The chemical problem at this site on gluconokinase from Kickxellaceae is how to cover exposed hydrophobic side chains, on short helices and the loops between them, while satisfying the polar and charged groups scattered among them. The starting point is an 83-residue helical minibinder. All structures and binding outcomes here are computed predictions, and none has been measured.

Target sequence: MRVQDSYSEFPVRAVIVMGVSGCGKSTIGRHLAHLLGDAPFIDADTLHSAENIRLMESGQPLSDSNRWPWLKRVREEIERASSKLLEGHDSSLRGARRIIGSSPLFSSSSWLGGRGERLYVVCACSALKRSYREFLSRGDPENAKADRLTHDTVFAFVDVTKAELERRLRLRKGHFFDGRLLDSQLETLDPPDVTREAAVVVYGEGSEEQVAADAYRQVCNYVTKNSL

Starting binder: SILDDIRSAIKVVRLKLKYHGLITEEEYEILRYGGKDPIRNFYPVRAALRRLRRRLRRLGYGEEAQAVQNLIDALEDEWRRSQ

The predicted pose of the binder on its target:
């Protein structure tokens, strides 16, 4: 197995900003999407079923049976956004062909972009377990339209200490956030192993601007690894 | 539109040449940012494309040099229409 160079075979990359409640996933994700060229942004919390919303409003942690249907919807929404971007990309390739024609270098089937040229979809999603992250990264073998994703996926883990998360929760007056939900999420969290997963770690303590800039740097410098 | 096709062609040229190590960072940035509005940025975009065409000819990439010439021609035609 060789270490692949800095380019990906996919023109679209989904960046999933992950972490526990209170880490700033949505705020950082929106800012990151802007830094990535006004990428489409998906807030996975908006995709919860009415039942999941009621459970969270009552302070009850979600079970796996509540999470899997939600994660399926999240994966589908990311793929829909990616497919839309890819359609525009394919149209651009056809347009270019009308001007420059075919030639060995310009007509090769592989198109690799650098960090600033890649198309992005940004999603804020807790993605606390490795199994959830694996699910979000792979197509649905039972759905022929989505058995292969049109994008690859990188997780950006917003790393915030428990003490800081507790401090943030005490300062919030929100109905959806109490200490039992945080404790449940921290217990569930399986932090990504950056040596084995497509993930980067973002230092999550600092101003929104600082954290988003770190997220941007980590995402743009991420290098896809080949397997042996 | 023709202008959309020109923008797309500039993108293909800069990305493929970057992948093959045939474009300088300065040329890449000119085409990336100037290529979004190649009529407004006509002179620097055309200059970068001319340097790339010359380099490609020199290195034996004749088909690619001709492709870049086609792009220059299309860009010049659209610039003249904008006068």
């Amino acid at each position: 197995m060789r270490v692949q160079d800095s380019y990906s075979e996919f023109p679209v990359r989904a960046v999933i900003v992950m972490g526990v409640s209170g880490c700033g996933k949505s705020t950082i994700g929106r800012h990151l999407a802007h830094l990535l060229g006004d990428a489409p942004f998906i807030d996975a919390d908006t995709l919860h079923s009415a039942e999941n919303i009621r459970l969270m409003e009552s302070g009850q942690p979600l079970s796996d049976s509540n999470r899997w249907p939600w994660l399926k919807r999240v994966r589908e929404e990311i793929e829909r956004a990616s497919s839309k971007l890819l359609e525009g990309h394919d149209s651009s390739l056809r347009g270019a062909r009308r001007i420059i024609g075919s030639s060995p270098l310009f007509s090769s089937s592989s198109w690799l972009g650098g960090r600033g040229e890649r198309l992005y979809v940004v999603c804020a999603c807790s993605a606390l377990k490795r199994s959830y992250r694996e699910f979000l990264s792979r197509g649905d073998p039972e759905n022929a339209k989505a058995d292969r994703l049109t994008h690859d996926t990188v997780f950006a883990f917003v790393d915030v200490t428990k003490a800081e998360l507790e401090r943030r929760l005490r300062l919030r007056k929100g109905h959806f956030f109490d200490g039992r939900l945080l404790d449940s999420q921290l217990e569930t969290l399986d932090p990504p192993d950056v040596t084995r997963e497509a993930a980067v770690v973002v230092y999550g303590e600092g101003s929104e601007e600082q954290v988003a800039a770190d997220a941007y740097r980590q995402v743009c410098n991420y290098v896809t690894k080949n397997s042996l | 539109s023709i202008l959309d096709d020109i923008r797309s062609a500039i993108k293909v040229v800069r990305l493929k040449l970057k992948y093959h190590g045939l474009i300088t960072e300065e040329e890449y940035e000119i085409l990336r940012y100037g290529g979004k509005d190649p009529i407004r940025n006509f002179y620097p975009v055309r200059a970068a494309l001319r340097r790339l065409r010359r380099r490609l000819r020199r290195l034996g990439y004749g088909e690619e040099a001709q492709a870049v010439q086609n792009l220059i021609d299309a860009l010049e035609d659209e610039w003249r229409r904008s006068q």

Each design makes replacements in the current lead, initially the starting binder, and is compared with it.

The first design changes D to S at position 5 and R to P at position 14. Binder D5 lies against target G95 and I99 and forms a salt bridge with R98, while R14 pairs with target E117. With these installed, the binder is predicted to be inferior. S5 keeps only I99, and P14 has no stable partner. The lost charge pairs could be responsible, as could proline disturbing the first helix.

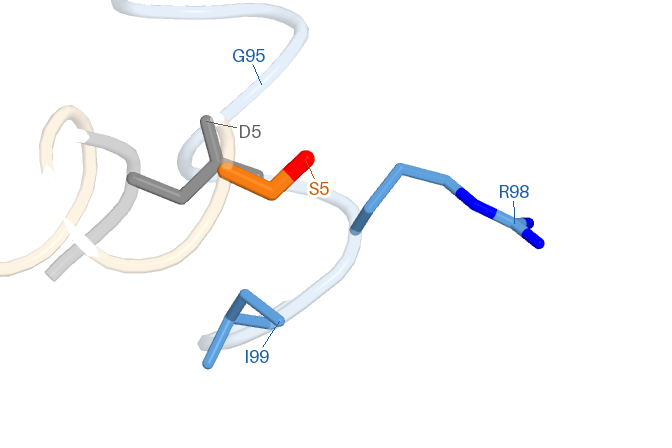
D to S at position 5 near target G95, R98 and I99, with the old side chain gray, the new one orange and target residues blue. These views use one predicted model apiece and draw its polar contacts as dashes; the text follows the consensus of the predictions, so the two can differ.

Next come A to G at position 9 and A to F at position 67. Binder A9 touches target A96 and I99, and A67, in the fourth helix, touches I100 and F106. The pair produces much looser predicted binding. No reliable bound arrangement emerges, so I can only suggest that phenylalanine crowds a tight spot or glycine weakens the helix.

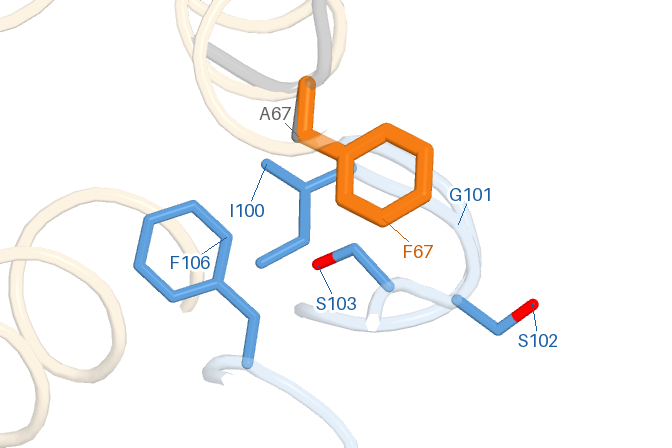
A to F at position 67, laid onto the earlier design's pose, near target I100, S103 and F106.

Now take E to D at position 64. Binder E64 rests against target S103, L105 and F106 and hydrogen bonds to the L105 backbone. In summary, the prediction is a neutral change. D64 preserves that bond and the hydrophobic contacts and adds a hydrogen bond to S103, so the shorter acid seems to do much the same job.

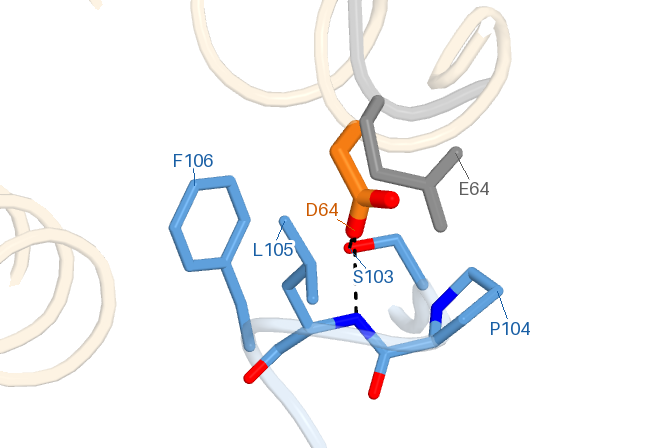
E to D at position 64 beside target S103, L105 and F106.

Another design changes Y to D at position 19, where the ring touches target L112. Applied to the current lead, this is predicted to be binding-neutral. D19 meets target G113 instead, and binder V12, L15 and K16 lose contact with target W111. Those losses do not explain the unchanged outcome.

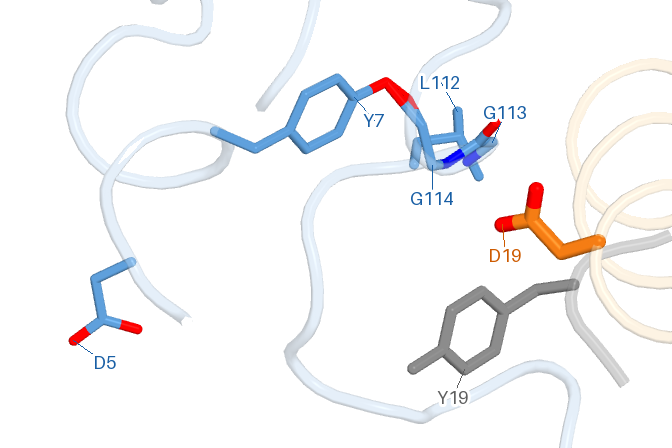
Y to D at position 19 near target Y7, L112 and G113.

Consider K to M at position 11 with E to R at position 64. Binder K11 lies along target W111, and E64 holds the S103 to F106 loop. The computed outcome is a loss. M11 only grazes target S92, and R64 keeps L105 but gives up the backbone bond, S103 and F106. Reduced coverage of either aromatic could matter.

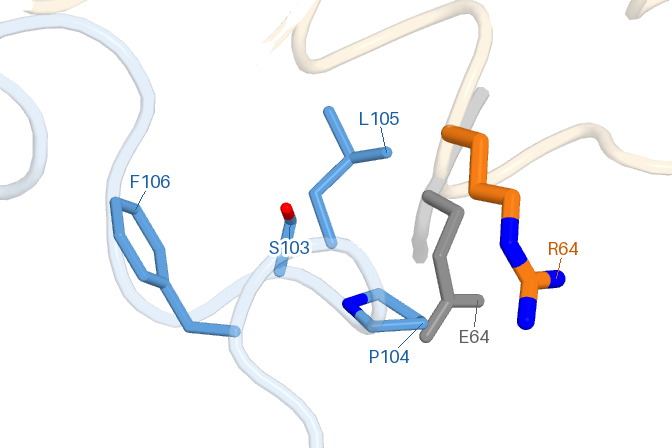
E to R at position 64 beside target S103, L105 and F106.

The next design changes E to F at position 63 and E to V at position 64. Binder E63 touches target P104, beside the loop residues that E64 contacts. With both installed, the binder is expected to be far inferior. The model cannot place it dependably, leaving no contacts to interpret. Simply making this pair hydrophobic does not appear to suit the loop.

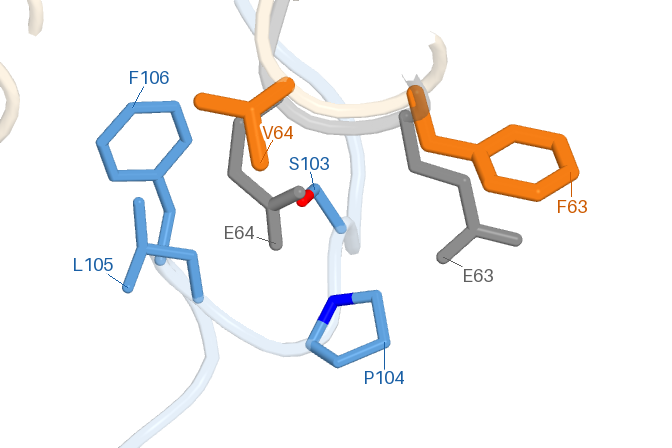
E to F at position 63 and E to V at position 64, with target S103, P104, L105 and F106.

Back in the first helix, take I to V at position 6, S to Y at position 8 and L to A at position 15. Binder I6 grazes target I99, S8 touches A96 and hydrogen bonds to the S92 backbone, and L15 meets W111 and E117. Together they produce tighter predicted binding, and this becomes the current lead. Y8 spreads across target H89, S92, L93 and A96 and hydrogen bonds to H89. V6 settles against I99, and A15 keeps E117. Tyrosine's broad face and polar tip plausibly suit that helix, though this design cannot apportion credit.

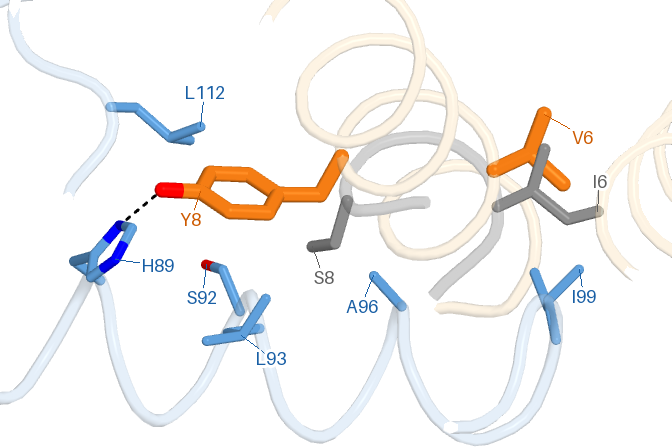
S to Y at position 8 and I to V at position 6, near target H89, S92, L93, A96 and I99.

Then come Y to S at position 19, Y to F at position 28 and E to D at position 64. In this lead, binder Y19 touches target Y7, Y28 hydrogen bonds to E117, and E64 still holds its loop. The predicted result is a setback. S19 and F28 merely brush target G113 and E117, respectively, while D64 behaves as before. Since D64 alone was neutral earlier, I suspect the other replacements, perhaps the missing hydroxyl at 28.

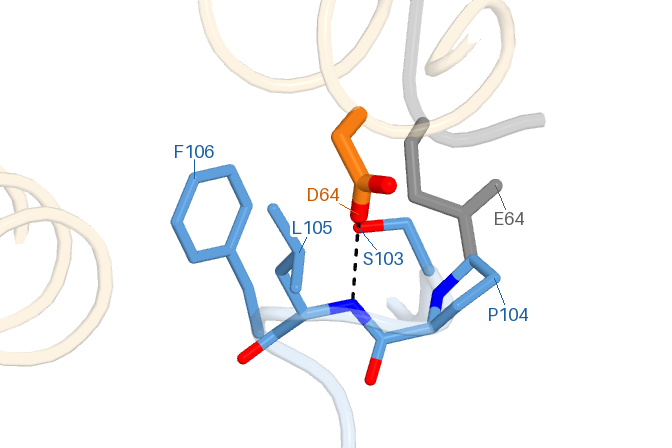
E to D at position 64 with target S103, P104, L105 and F106.

Another combination is Y to A at position 19, A to R at position 47 and E to Y at position 64. Binder Y19 touches target Y7, A47 has no stable target partner, and E64 contacts S103, L105 and F106. Applied to the current lead, the set disfavors binding in the model. A19 skims target G113, R47 finds no partner, and Y64 touches only L105. Binder L17, Y61 and E63 also lose contacts along that loop, which may sit less snugly, but no single cause is isolated.

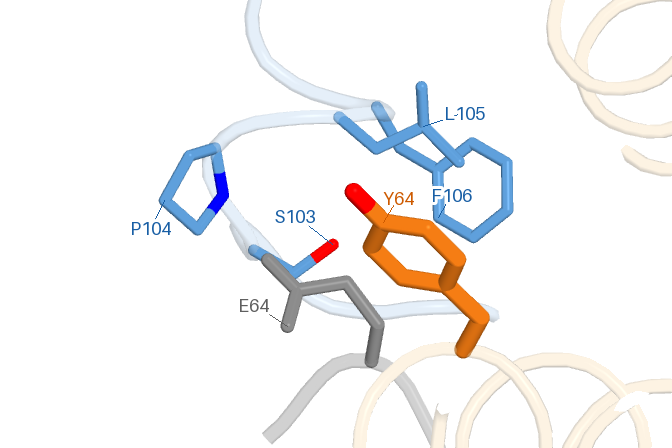
E to Y at position 64 near target S103, L105 and F106.

Now take Y to K at position 28, E to S at position 63 and N to I at position 70. Binder Y28 hydrogen bonds to target E117, E63 touches P104, and N70 grazes I99. The computed outcome is a loss. I70 does pack against I99, but S63 hardly reaches the loop, and K28 finds no stable partner despite its charge. Losing the bond from Y28 is again a plausible contributor.

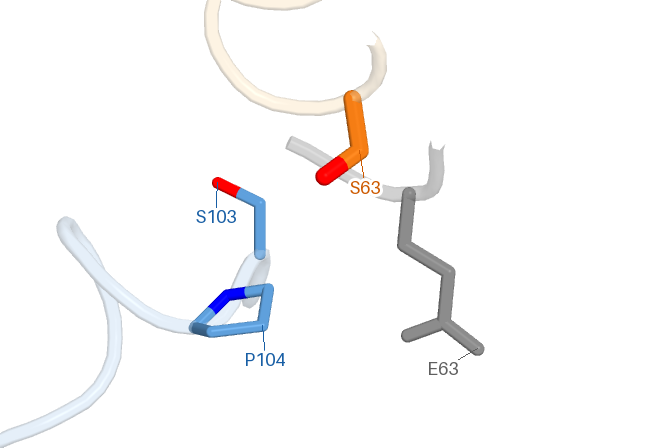
E to S at position 63 beside target S103 and P104.

The following design pairs K to S at position 16 with E to Y at position 64. Binder K16 touches target F106 and hydrogen bonds to S108, while E64 hydrogen bonds to the L105 backbone. With these installed, the binder is predicted to be superior, and it becomes the current lead. S16 hydrogen bonds to the L105 backbone and W111 and sits against F106, while Y64 covers S103, L105 and F106. Y64 also appeared in a setback, so its value may depend on serine taking over the backbone bond.

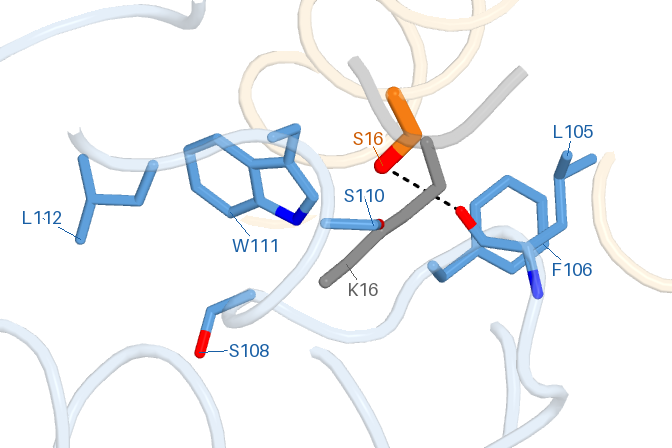
K to S at position 16 among target L105, F106, S108 and W111.

Next is Y to A at position 19 alone. Binder Y19 now lies against target S110 and W111 and hydrogen bonds to the S110 backbone. The replacement produces tighter predicted binding and is carried forward. A19 touches target W111 and R115, and binder K11 gains W111 and a salt bridge to E117. Removing the ring may let the helix settle better here, although small residues at 19 accompanied setbacks in earlier combinations.

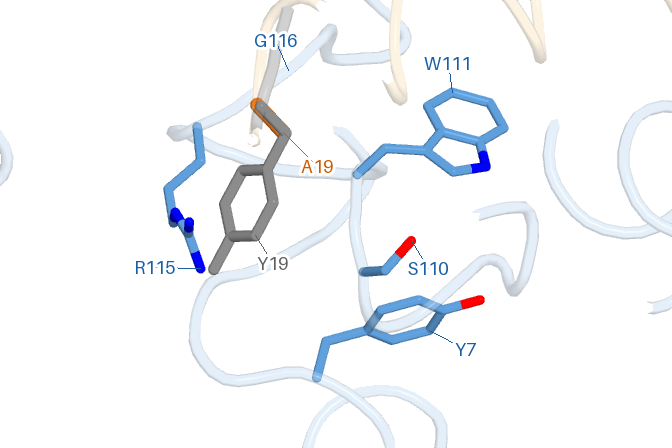
Y to A at position 19 near target S110, W111 and R115.

Then comes A to L at position 15, where alanine touches target W111 and E117. In summary, the prediction is a setback. L15 touches the same residues, but binder K11 loses W111, and both K11 and R14 lose their salt bridges to E117. The extra bulk probably interferes with these neighbors.

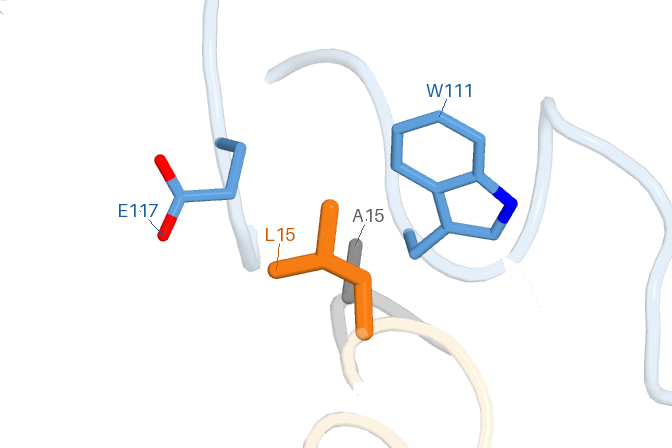
A to L at position 15 between target W111 and E117.

Consider Y to W at position 8 with R to E at position 14. Binder Y8 covers target H89, S92, L93 and A96, and R14 pairs with E117. The model says these strongly disfavor binding. W8 hydrogen bonds to S92 instead of H89 and leaves L93 and A96, while E14 puts a negative charge near E117. Repulsion and poorer packing may both contribute.

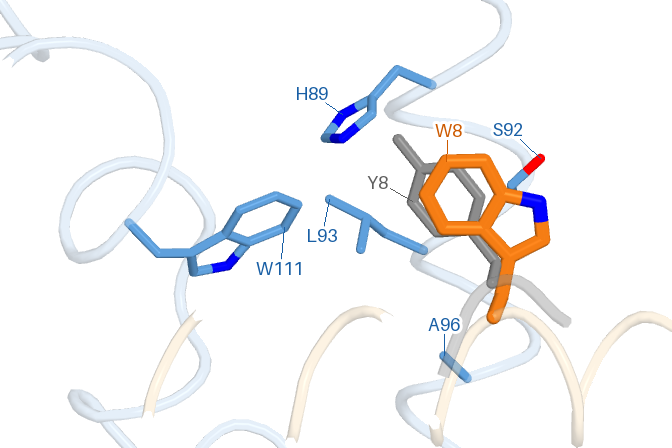
Y to W at position 8 against target H89, S92, L93 and A96.

Take A to G at position 67, whose methyl touches target I100 and F106. Against the current lead, the computed outcome is a wash. G67 only brushes I99 and I100, and binder S16 loses its L105 backbone bond, but N70 gains one to target I99. The methyl appears dispensable, and the lead keeps alanine.

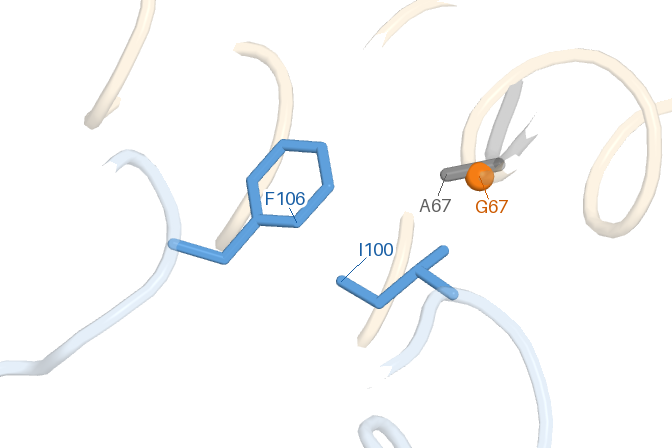
A to G at position 67 beside target I100 and F106.

The best design overall carries V6, Y8, A15, S16, A19 and Y64, and is predicted to bind far better than the start, with a confidently modelled interface.

Final binder: SILDDVRYAIKVVRASLKAHGLITEEEYEILRYGGKDPIRNFYPVRAALRRLRRRLRRLGYGEYAQAVQNLIDALEDEWRRSQ

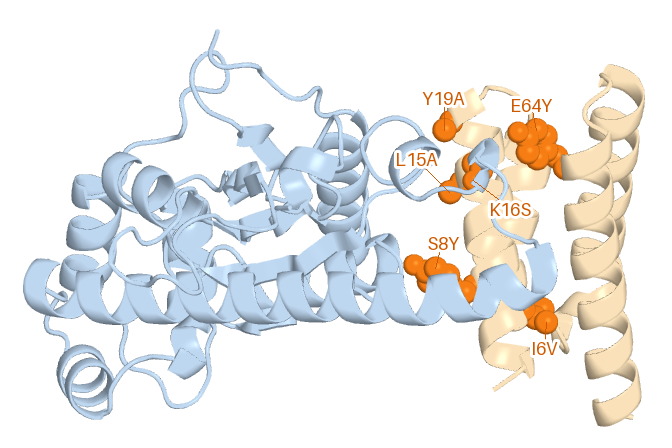
The final complex, with the target pale blue, the binder pale orange and side chains that differ from the start as orange spheres.

The predictions favor a hydrophobic center, with binder A9, V12, V13, A67, L71 and A74 covering target L93, A96, I99, I100, F106 and W111. Around it, they favor tyrosine at 8 against target H89, and serine at 16 together with tyrosine at 64 on the L105 loop. Small side chains at 15 and 19 suit the region around W111, and these are the preferences supported by single replacements in the later leads.

At the rim, the favored design keeps binder D5 opposite target R98 and surrounds target E117 with K11, R14 and the Y28 hydroxyl. The predictions argue against leucine at 15 and, with the caveat that these came in combinations, against proline or an acid at 14, tryptophan at 8, a large ring at 67, and phenylalanine at 63 paired with valine at 64.